A glutamate on one helix of the target, a bacterial Dam-replacing domain protein, lies at the heart of this binding site, with other acidic residues and several phenylalanines nearby. The binder is a nanobody, and every change below is made to it. All complexes are modeled and all binding outcomes predicted, with nothing measured.

Target: MDCGWILDIMNCVEKLENKEFSLEEIYTFENFLSKKHPENKHIKDKIRQQLQILRDKGYLEFINRGFYKIK

Starting nanobody: QVQLVESGGGLVQAGGSLRLSCAASGSTSGLSRMGWYRQAPGKQRELVAVIDKAGSANYADSVEGRSTISSDNAKNTVYLQLSSLKPEDTAVYYCNARIIIASGSLEVYRYWGQGTQVTVSS

Predicted starting complex, target first:
Amino acid sequence: MDCGWILDIMNCVEKLENKEFSLEEIYTFENFLSKKHPENKHIKDKIRQQLQILRDKGYLEFINRGFYKIK
Amino acid sequence: QVQLVESGGGLVQAGGSLRLSCAASGSTSGLSRMGWYRQAPGKQRELVAVIDKAGSANYADSVEGRSTISSDNAKNTVYLQLSSLKPEDTAVYYCNARIIIASGSLEVYRYWGQGTQVTVSS
């Protein structure tokens, strides 16, 4: 169930406060996200999935391997 | 708290090279990336290059192909090699570090160095 995932990822991204960040930086939120979504055992996979959704919806762009920029 | 110590700035002729260094010390647990920003007179501070703890790097378009960022994670030190320098590269270069703590609430801390002047003469 993806309820709340996109919002939690957006909150993590906003905490970084810069227009750009790396995948490894979002991964540092893994423990925080695991507590909010204890049923998911593949947090890193879900993070990548949600970032792709945000890219497809126009909220961010992939600028190179493992780096993202907020539009 | 984290302290960032920069070195390697100076005056160089156009076409020349410089290597900037920045060492982080103090409470470096959670260090997620280090990098360099620069600010020319009358301009906003802009990204130059960043490298995360996995060694992945991102460069501004203006220096891509002319710069290399690298890290020595054991020393919490980042290096920026600038080559083919141009007068428009003249700026104060600032080391930056981001610390992420996600052990309850989300805490993100940012630290800046004092800056090192790079001056490129024509």
């Amino acid at each position: 169930m993806d309820c709340g995932w996109i919002l939690d990822i957006m909150n993590c991204v906003e905490k970084l406060e810069n227009k750009e960040f790396s995948l490894e930086e979002i991964y540092t939120f893994e423990n925080f996200l695991s507590k909010k979504h204890p049923e998911n055992k593949h947090i890193k996979d879900k993070i990548r999935q949600q970032l792709q959704i945000l890219r497809d919806k126009g909220y961010l762009e992939f600028i190179n391997r493992g780096f993202y920029k907020i539009k | 708290q984290v302290q960032l110590v920069e070195s390697g700035g100076g005056l160089v002729q156009a076409g020349g090279s410089l290597r900037l260094s920045c060492a982080a010390s103090g409470s470096t647990s959670g260090l997620s990336r280090m990098g360099w920003y620069r600010q020319a007179p009358g301009k906003q501070r802009e990204l130059v290059a960043v490298i995360d703890k996995a060694g992945s790097a991102n460069y501004a378009d203006s220096v891509e192909g002319r710069s290399t960022i690298s890290s020595d994670n054991a020393k919490n030190t980042v290096y920026l090699q600038l080559s083919s320098l141009k007068p428009e590269d003249t700026a104060v270069y600032y080391c930056n570090a981001r610390i992420i703590i996600a052990s309850g609430s989300l805490e993100v801390y940012r630290y800046w160095g004092q800056g090192t002047q790079v001056t490129v003469s024509s």

Numbering runs sequentially along each chain, without an antibody scheme. Each mutant is compared with the parent sequence, the best design so far.

## Asp52Thr

Does Asp52Thr reduce the binder's affinity for the target? No, predicted affinity increases. In CDR2, aspartate hydrogen-bonds to the target's Ser22 and sits against Glu24. Threonine instead hydrogen-bonds to Glu24 and touches Phe67. Removing a negative charge beside a glutamate probably helps, and Thr52 joins the parent sequence.

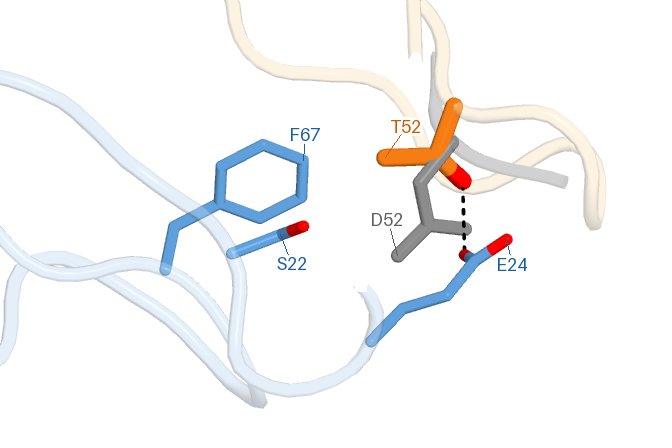
Asp52Thr near Ser22, Glu24 and Phe67, with the old side chain gray, the new one orange and target residues blue. Dashes in these pictures mark polar contacts in a single prediction; the text goes by what most predictions agree on, which may be fewer bonds.

## Ala54Leu

Does Ala54Leu improve binding, or is it a liability? Neither, by prediction. This CDR2 residue hydrogen-bonds to the target's Glu24 through its backbone, which leucine also does. The added side-chain contact with Glu24 brings no evident benefit, so alanine stays.

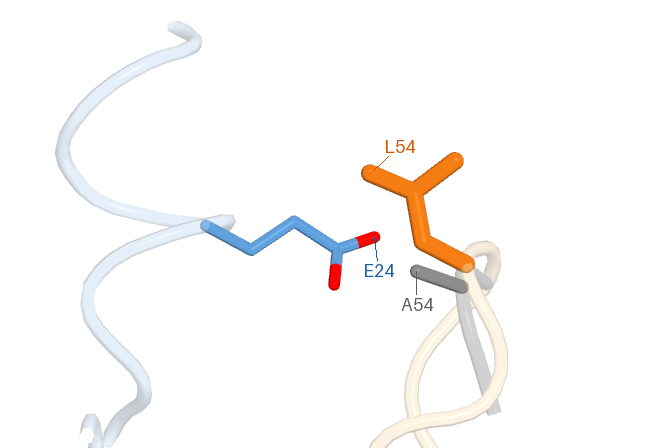
Ala54Leu beside the target's Glu24.

## Ser105Tyr and Leu106Phe

Do Ser105Tyr and Leu106Phe in CDR3 reduce binding? Yes, modeled binding falls. Neither residue at 105 makes lasting contact, and Phe106 meets the same target residues as leucine: Lys15, Phe29 and Phe32. The binder's Ile100 gains Thr28 but loses Phe29, so the extra bulk may disturb the loop. Neither change is kept.

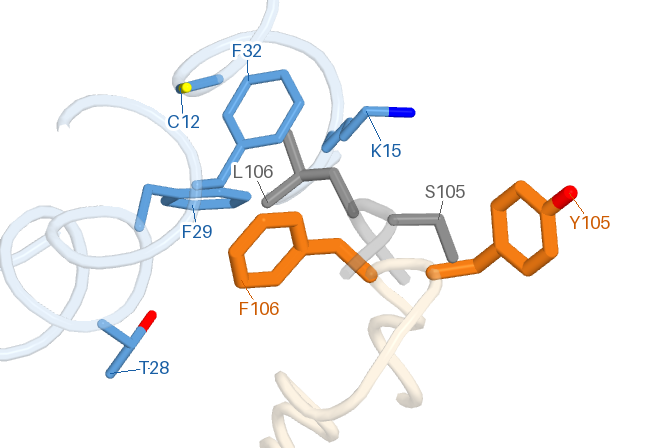
Ser105Tyr and Leu106Phe near the target's Lys15, Phe29 and Phe32.

## Thr52Gln and Ala102Trp

Does the Thr52Gln, Ala102Trp mutant gain or lose affinity? It is predicted to lose a great deal. Thr52 contacts the target's Glu24 and Phe67, while Ala102 in CDR3 only grazes Thr28 and Phe29. Both replacements are larger and might crowd the interface, but the mutant yields no reliable pose to show this. It is dropped.

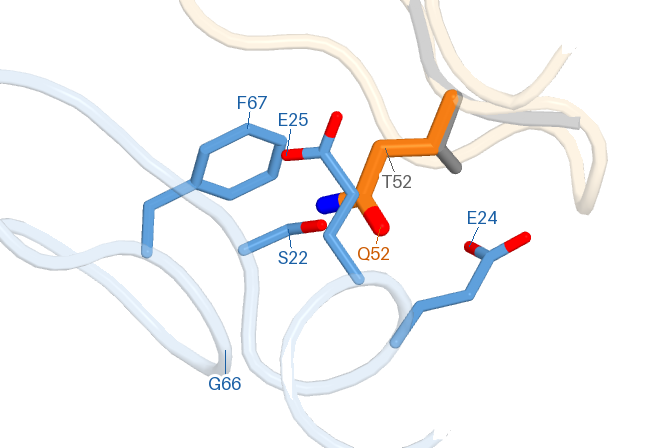
Thr52Gln laid onto the parent's pose, near the target's Ser22, Glu24 and Phe67.

## Ala102Tyr and Gly104Asn

Do Ala102Tyr and Gly104Asn reduce affinity? Yes, computed affinity decreases. Both original CDR3 residues only brush the target. Tyr102 reaches its Asn31 and Phe32, while Asn104 finds no stable partner and the binder's Leu106 loses Phe32. The new contacts may simply displace useful ones, and the parent sequence stands.

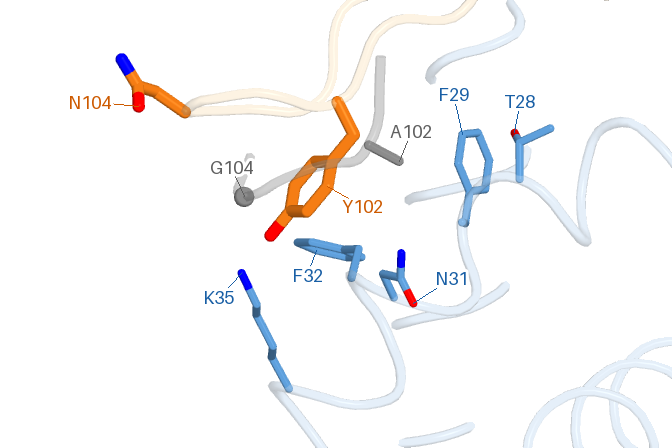
Ala102Tyr and Gly104Asn near the target's Phe29, Asn31 and Phe32.

## Ala57Lys and Arg110Gln

Do Ala57Lys and Arg110Gln improve binding, or are they a liability? They improve predicted binding. Position 57 in CDR2 stays marginal to the target's Asn64 and Phe67. In CDR3, Gln110 gives up arginine's salt bridge to Glu17 and bond to the Lys15 backbone, hydrogen-bonding instead to Asn18 and the Leu16 backbone. An amide may suit this target loop, though lysine could also help by complementing the site's acidity. Both are carried forward.

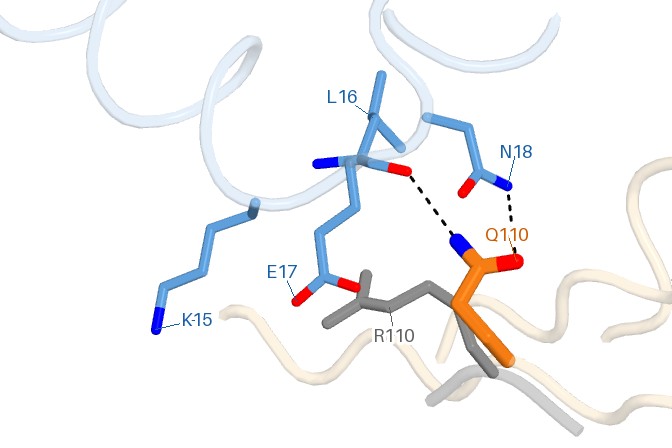
Arg110Gln beside the target's Lys15, Leu16, Glu17 and Asn18.

## Arg33Ser and Leu106Gly

Do Arg33Ser and Leu106Gly reduce binding? Yes, sharply in the prediction, and no dependable pose emerges. Arg33 in CDR1 forms a salt bridge with the target's Glu20, and Leu106 covers Cys12, Lys15, Phe29 and Phe32. Losing the charge, the hydrophobic cover or both could be responsible. The mutant is discarded.

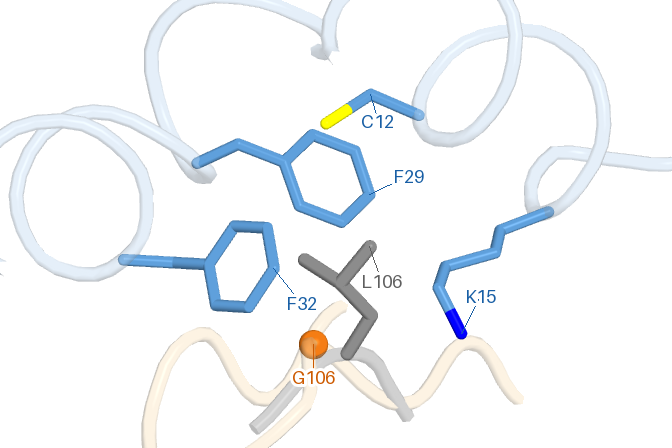
Leu106Gly near the target's Cys12, Lys15, Phe29 and Phe32.

## Arg98Lys

Does the Arg98Lys mutant gain or lose affinity? Neither; predicted affinity is about unchanged. This CDR3 arginine bonds to the target's backbone at Leu16, Glu17 and Glu20 and forms a salt bridge with Glu25. Lysine keeps the bridge and the Leu16 bond and adds one to Asn18. Either positive side chain seems to serve, and the parent sequence keeps arginine.

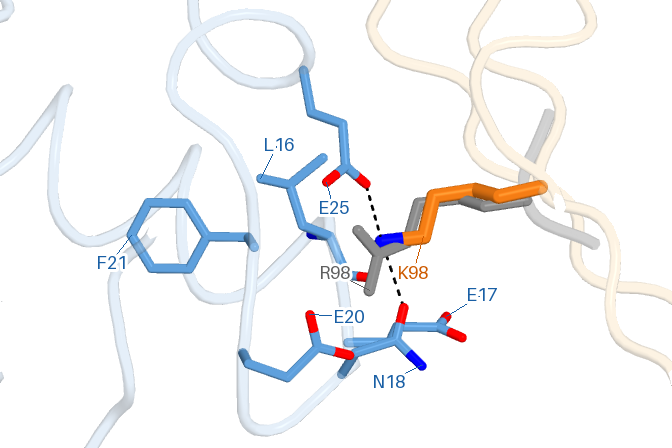
Arg98Lys among the target's Leu16, Asn18, Glu20 and Glu25.

## Gly104Ile and Val108Asp

Do Gly104Ile and Val108Asp reduce affinity? Yes, modeled affinity drops steeply. Ile104 makes no lasting contact. Val108 in CDR3 rests on the target's Lys15, Leu16 and Phe29, whereas aspartate only bonds to the Glu17 backbone. A charge on this hydrophobic patch is plausibly costly, but losing glycine's flexibility may matter too. Neither is kept.

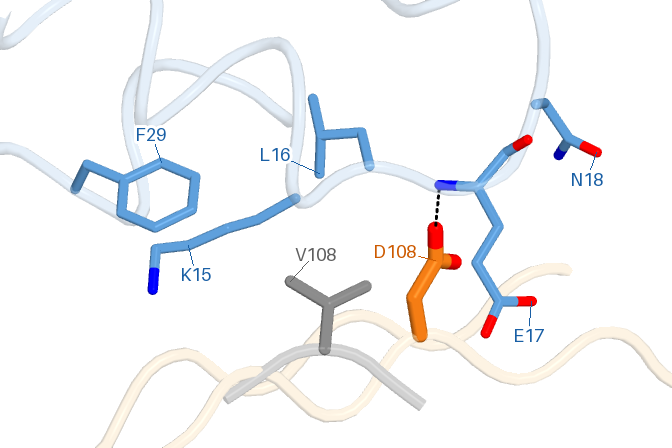
Val108Asp near the target's Lys15, Leu16, Glu17 and Phe29.

## Leu106Val

Does Leu106Val improve binding, or is it a liability? It is predicted to be neutral. Valine loses the target's Cys12 but still meets Lys15, Phe29 and Phe32, so a shorter hydrophobic side chain appears sufficient. The parent sequence is unchanged.

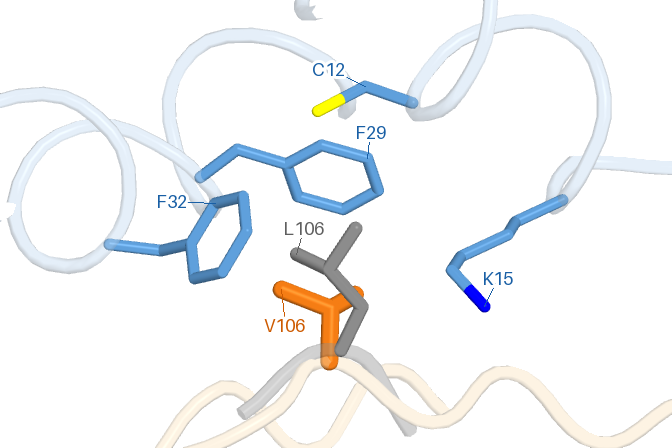
Leu106Val facing the target's Cys12, Lys15, Phe29 and Phe32.

## Asn96Arg

Does Asn96Arg reduce binding? Yes, computed binding is much weaker. Asparagine, at the base of CDR3, scarcely reaches the target's Asn18. Arginine hydrogen-bonds to it, but the binder's Gln110 loses its own bond there and Arg33 loses its salt bridge to Glu20. The long, charged side chain seems to upset its neighbors, so Asn96 stays.

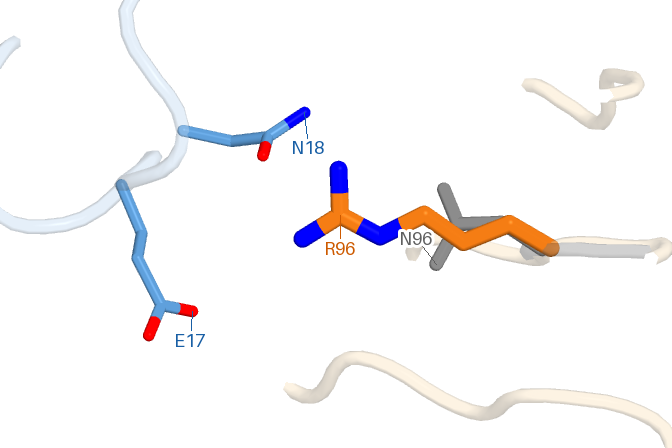
Asn96Arg near the target's Glu17 and Asn18.

## Gln110Tyr

Does the Gln110Tyr mutant gain or lose affinity? It loses affinity in the model. Tyrosine lies against the target's Glu17 and Asn18 and bonds to the Glu17 backbone, giving up glutamine's bonds to Leu16 and Asn18. The binder's Arg98 also loses backbone bonds to this loop, which the ring may obstruct. Glutamine stays.

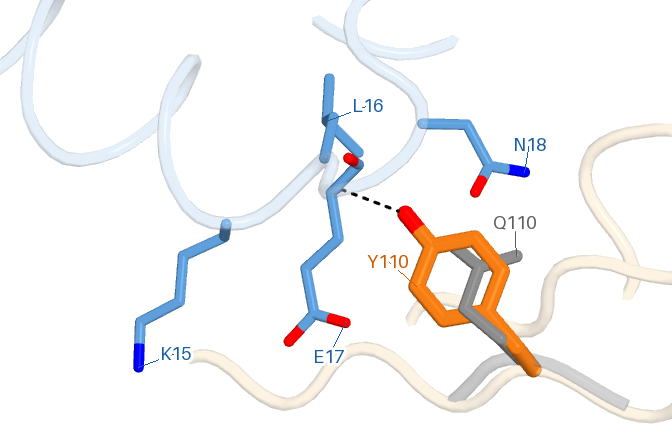
Gln110Tyr beside the target's Leu16, Glu17 and Asn18.

## Ser32Ile and Arg98Lys

Do Ser32Ile and Arg98Lys reduce affinity? No, predicted affinity rises. In CDR1, isoleucine trades serine's hydrogen bond to the target's Glu25 for broader contact with Glu24, Glu25 and Thr28, probably along their nonpolar carbons. Lys98 keeps its bridge to Glu25, and the binder's Arg33 adds another. Since Arg98Lys alone is neutral, the gain points to Ile32, possibly in concert with lysine. Both enter the parent sequence.

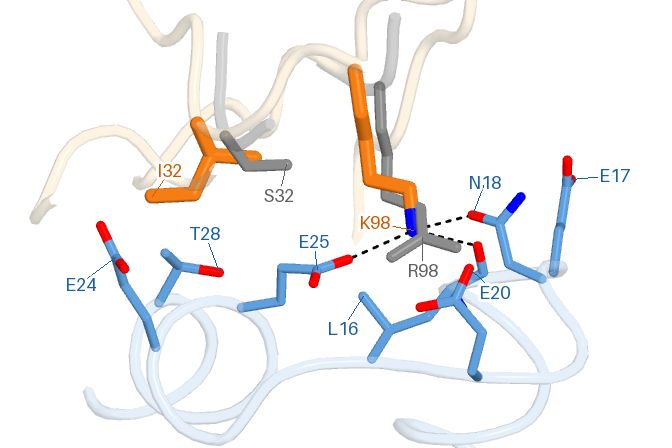
Ser32Ile and Arg98Lys around the target's Asn18, Glu24, Glu25 and Thr28.

## Leu106Val with the new parent

Does Leu106Val now improve binding, or is it a liability? It improves modeled binding. Valine keeps the target's Phe29 but gives up Lys15 and Phe32, while the binder's Gln110 gains a hydrogen bond to Glu17. These contacts do not readily explain the gain, but the effect evidently depends on having Ile32, Lys98 or both. Val106 is carried forward.

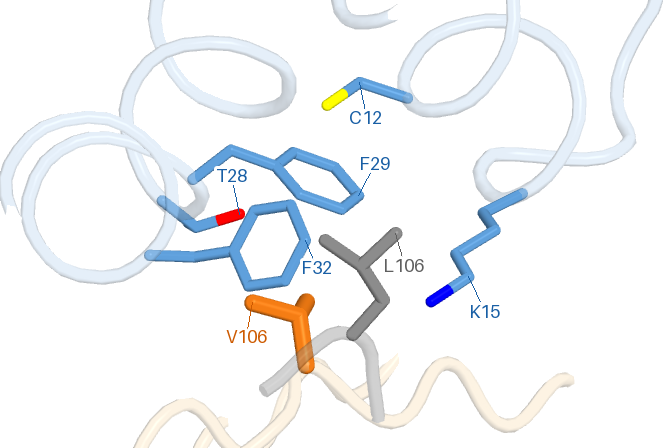
Leu106Val near the target's Lys15, Phe29 and Phe32.

## Ala54Leu with the new parent

Does Ala54Leu reduce binding here? No, predicted binding holds. Leucine again preserves the backbone bond to the target's Glu24 and adds contact with it, to no apparent advantage. Alanine stays.

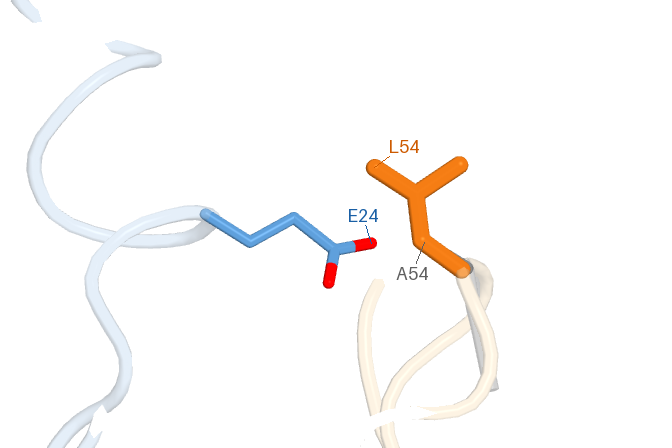
Ala54Leu next to the target's Glu24.

## Ser105Val

Does the Ser105Val mutant gain or lose affinity? Neither; computed affinity is about the same. Serine has no lasting partner and valine only skims the target's Lys15, probably too lightly to matter. Serine stays.

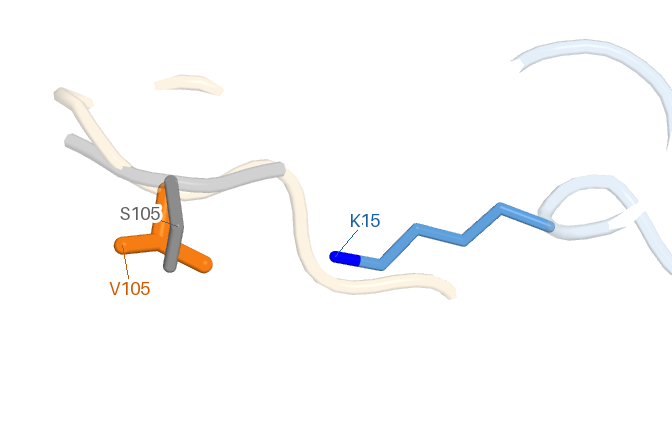
Ser105Val near the target's Lys15.

## What the target wants

The best design carries Ser32Ile, Asp52Thr, Ala57Lys, Arg98Lys, Leu106Val and Arg110Gln. It is predicted to bind far better than the starting nanobody, with a confidently modeled interface.

Final nanobody: QVQLVESGGGLVQAGGSLRLSCAASGSTSGLIRMGWYRQAPGKQRELVAVITKAGSKNYADSVEGRSTISSDNAKNTVYLQLSSLKPEDTAVYYCNAKIIIASGSVEVYQYWGQGTQVTVSS

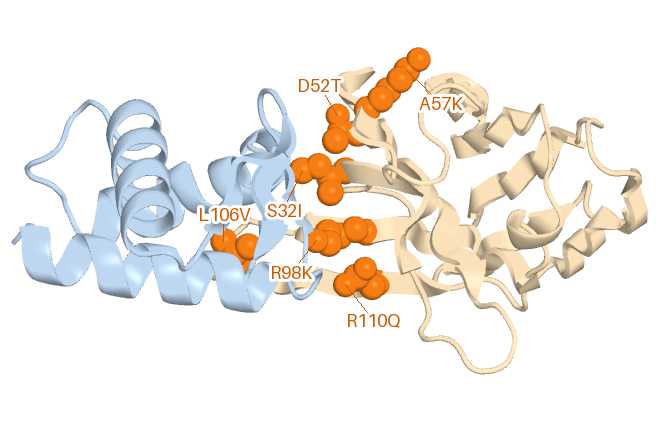
The final complex, with the target pale blue, the binder pale orange and changed side chains as orange spheres.

The predictions favor positive side chains at binder positions 33 and 98, facing the target's Glu20 and Glu25, with isoleucine at 32 lying against Glu24 and Glu25. They favor a small, uncharged hydrogen-bonding residue at 52 beside Glu24, and glutamine over tyrosine at 110 for the loop holding Glu17 and Asn18. Modest hydrophobic side chains at 106 and 108 cover the target's Phe29 and Leu16. The binder's Tyr37, Leu47, Val50, Ser56, Asn58 and Ile100 also contribute contacts, but are never varied.

Larger hydrophobic side chains at 54 and 105 bring no predicted gain on their own, and arginine at 96 is strongly disfavored. Aspartate at 108, aromatic rings at 102 or 106, replacing Gly104, and stripping down 33 and 106 also look best avoided, although that evidence comes only from paired changes.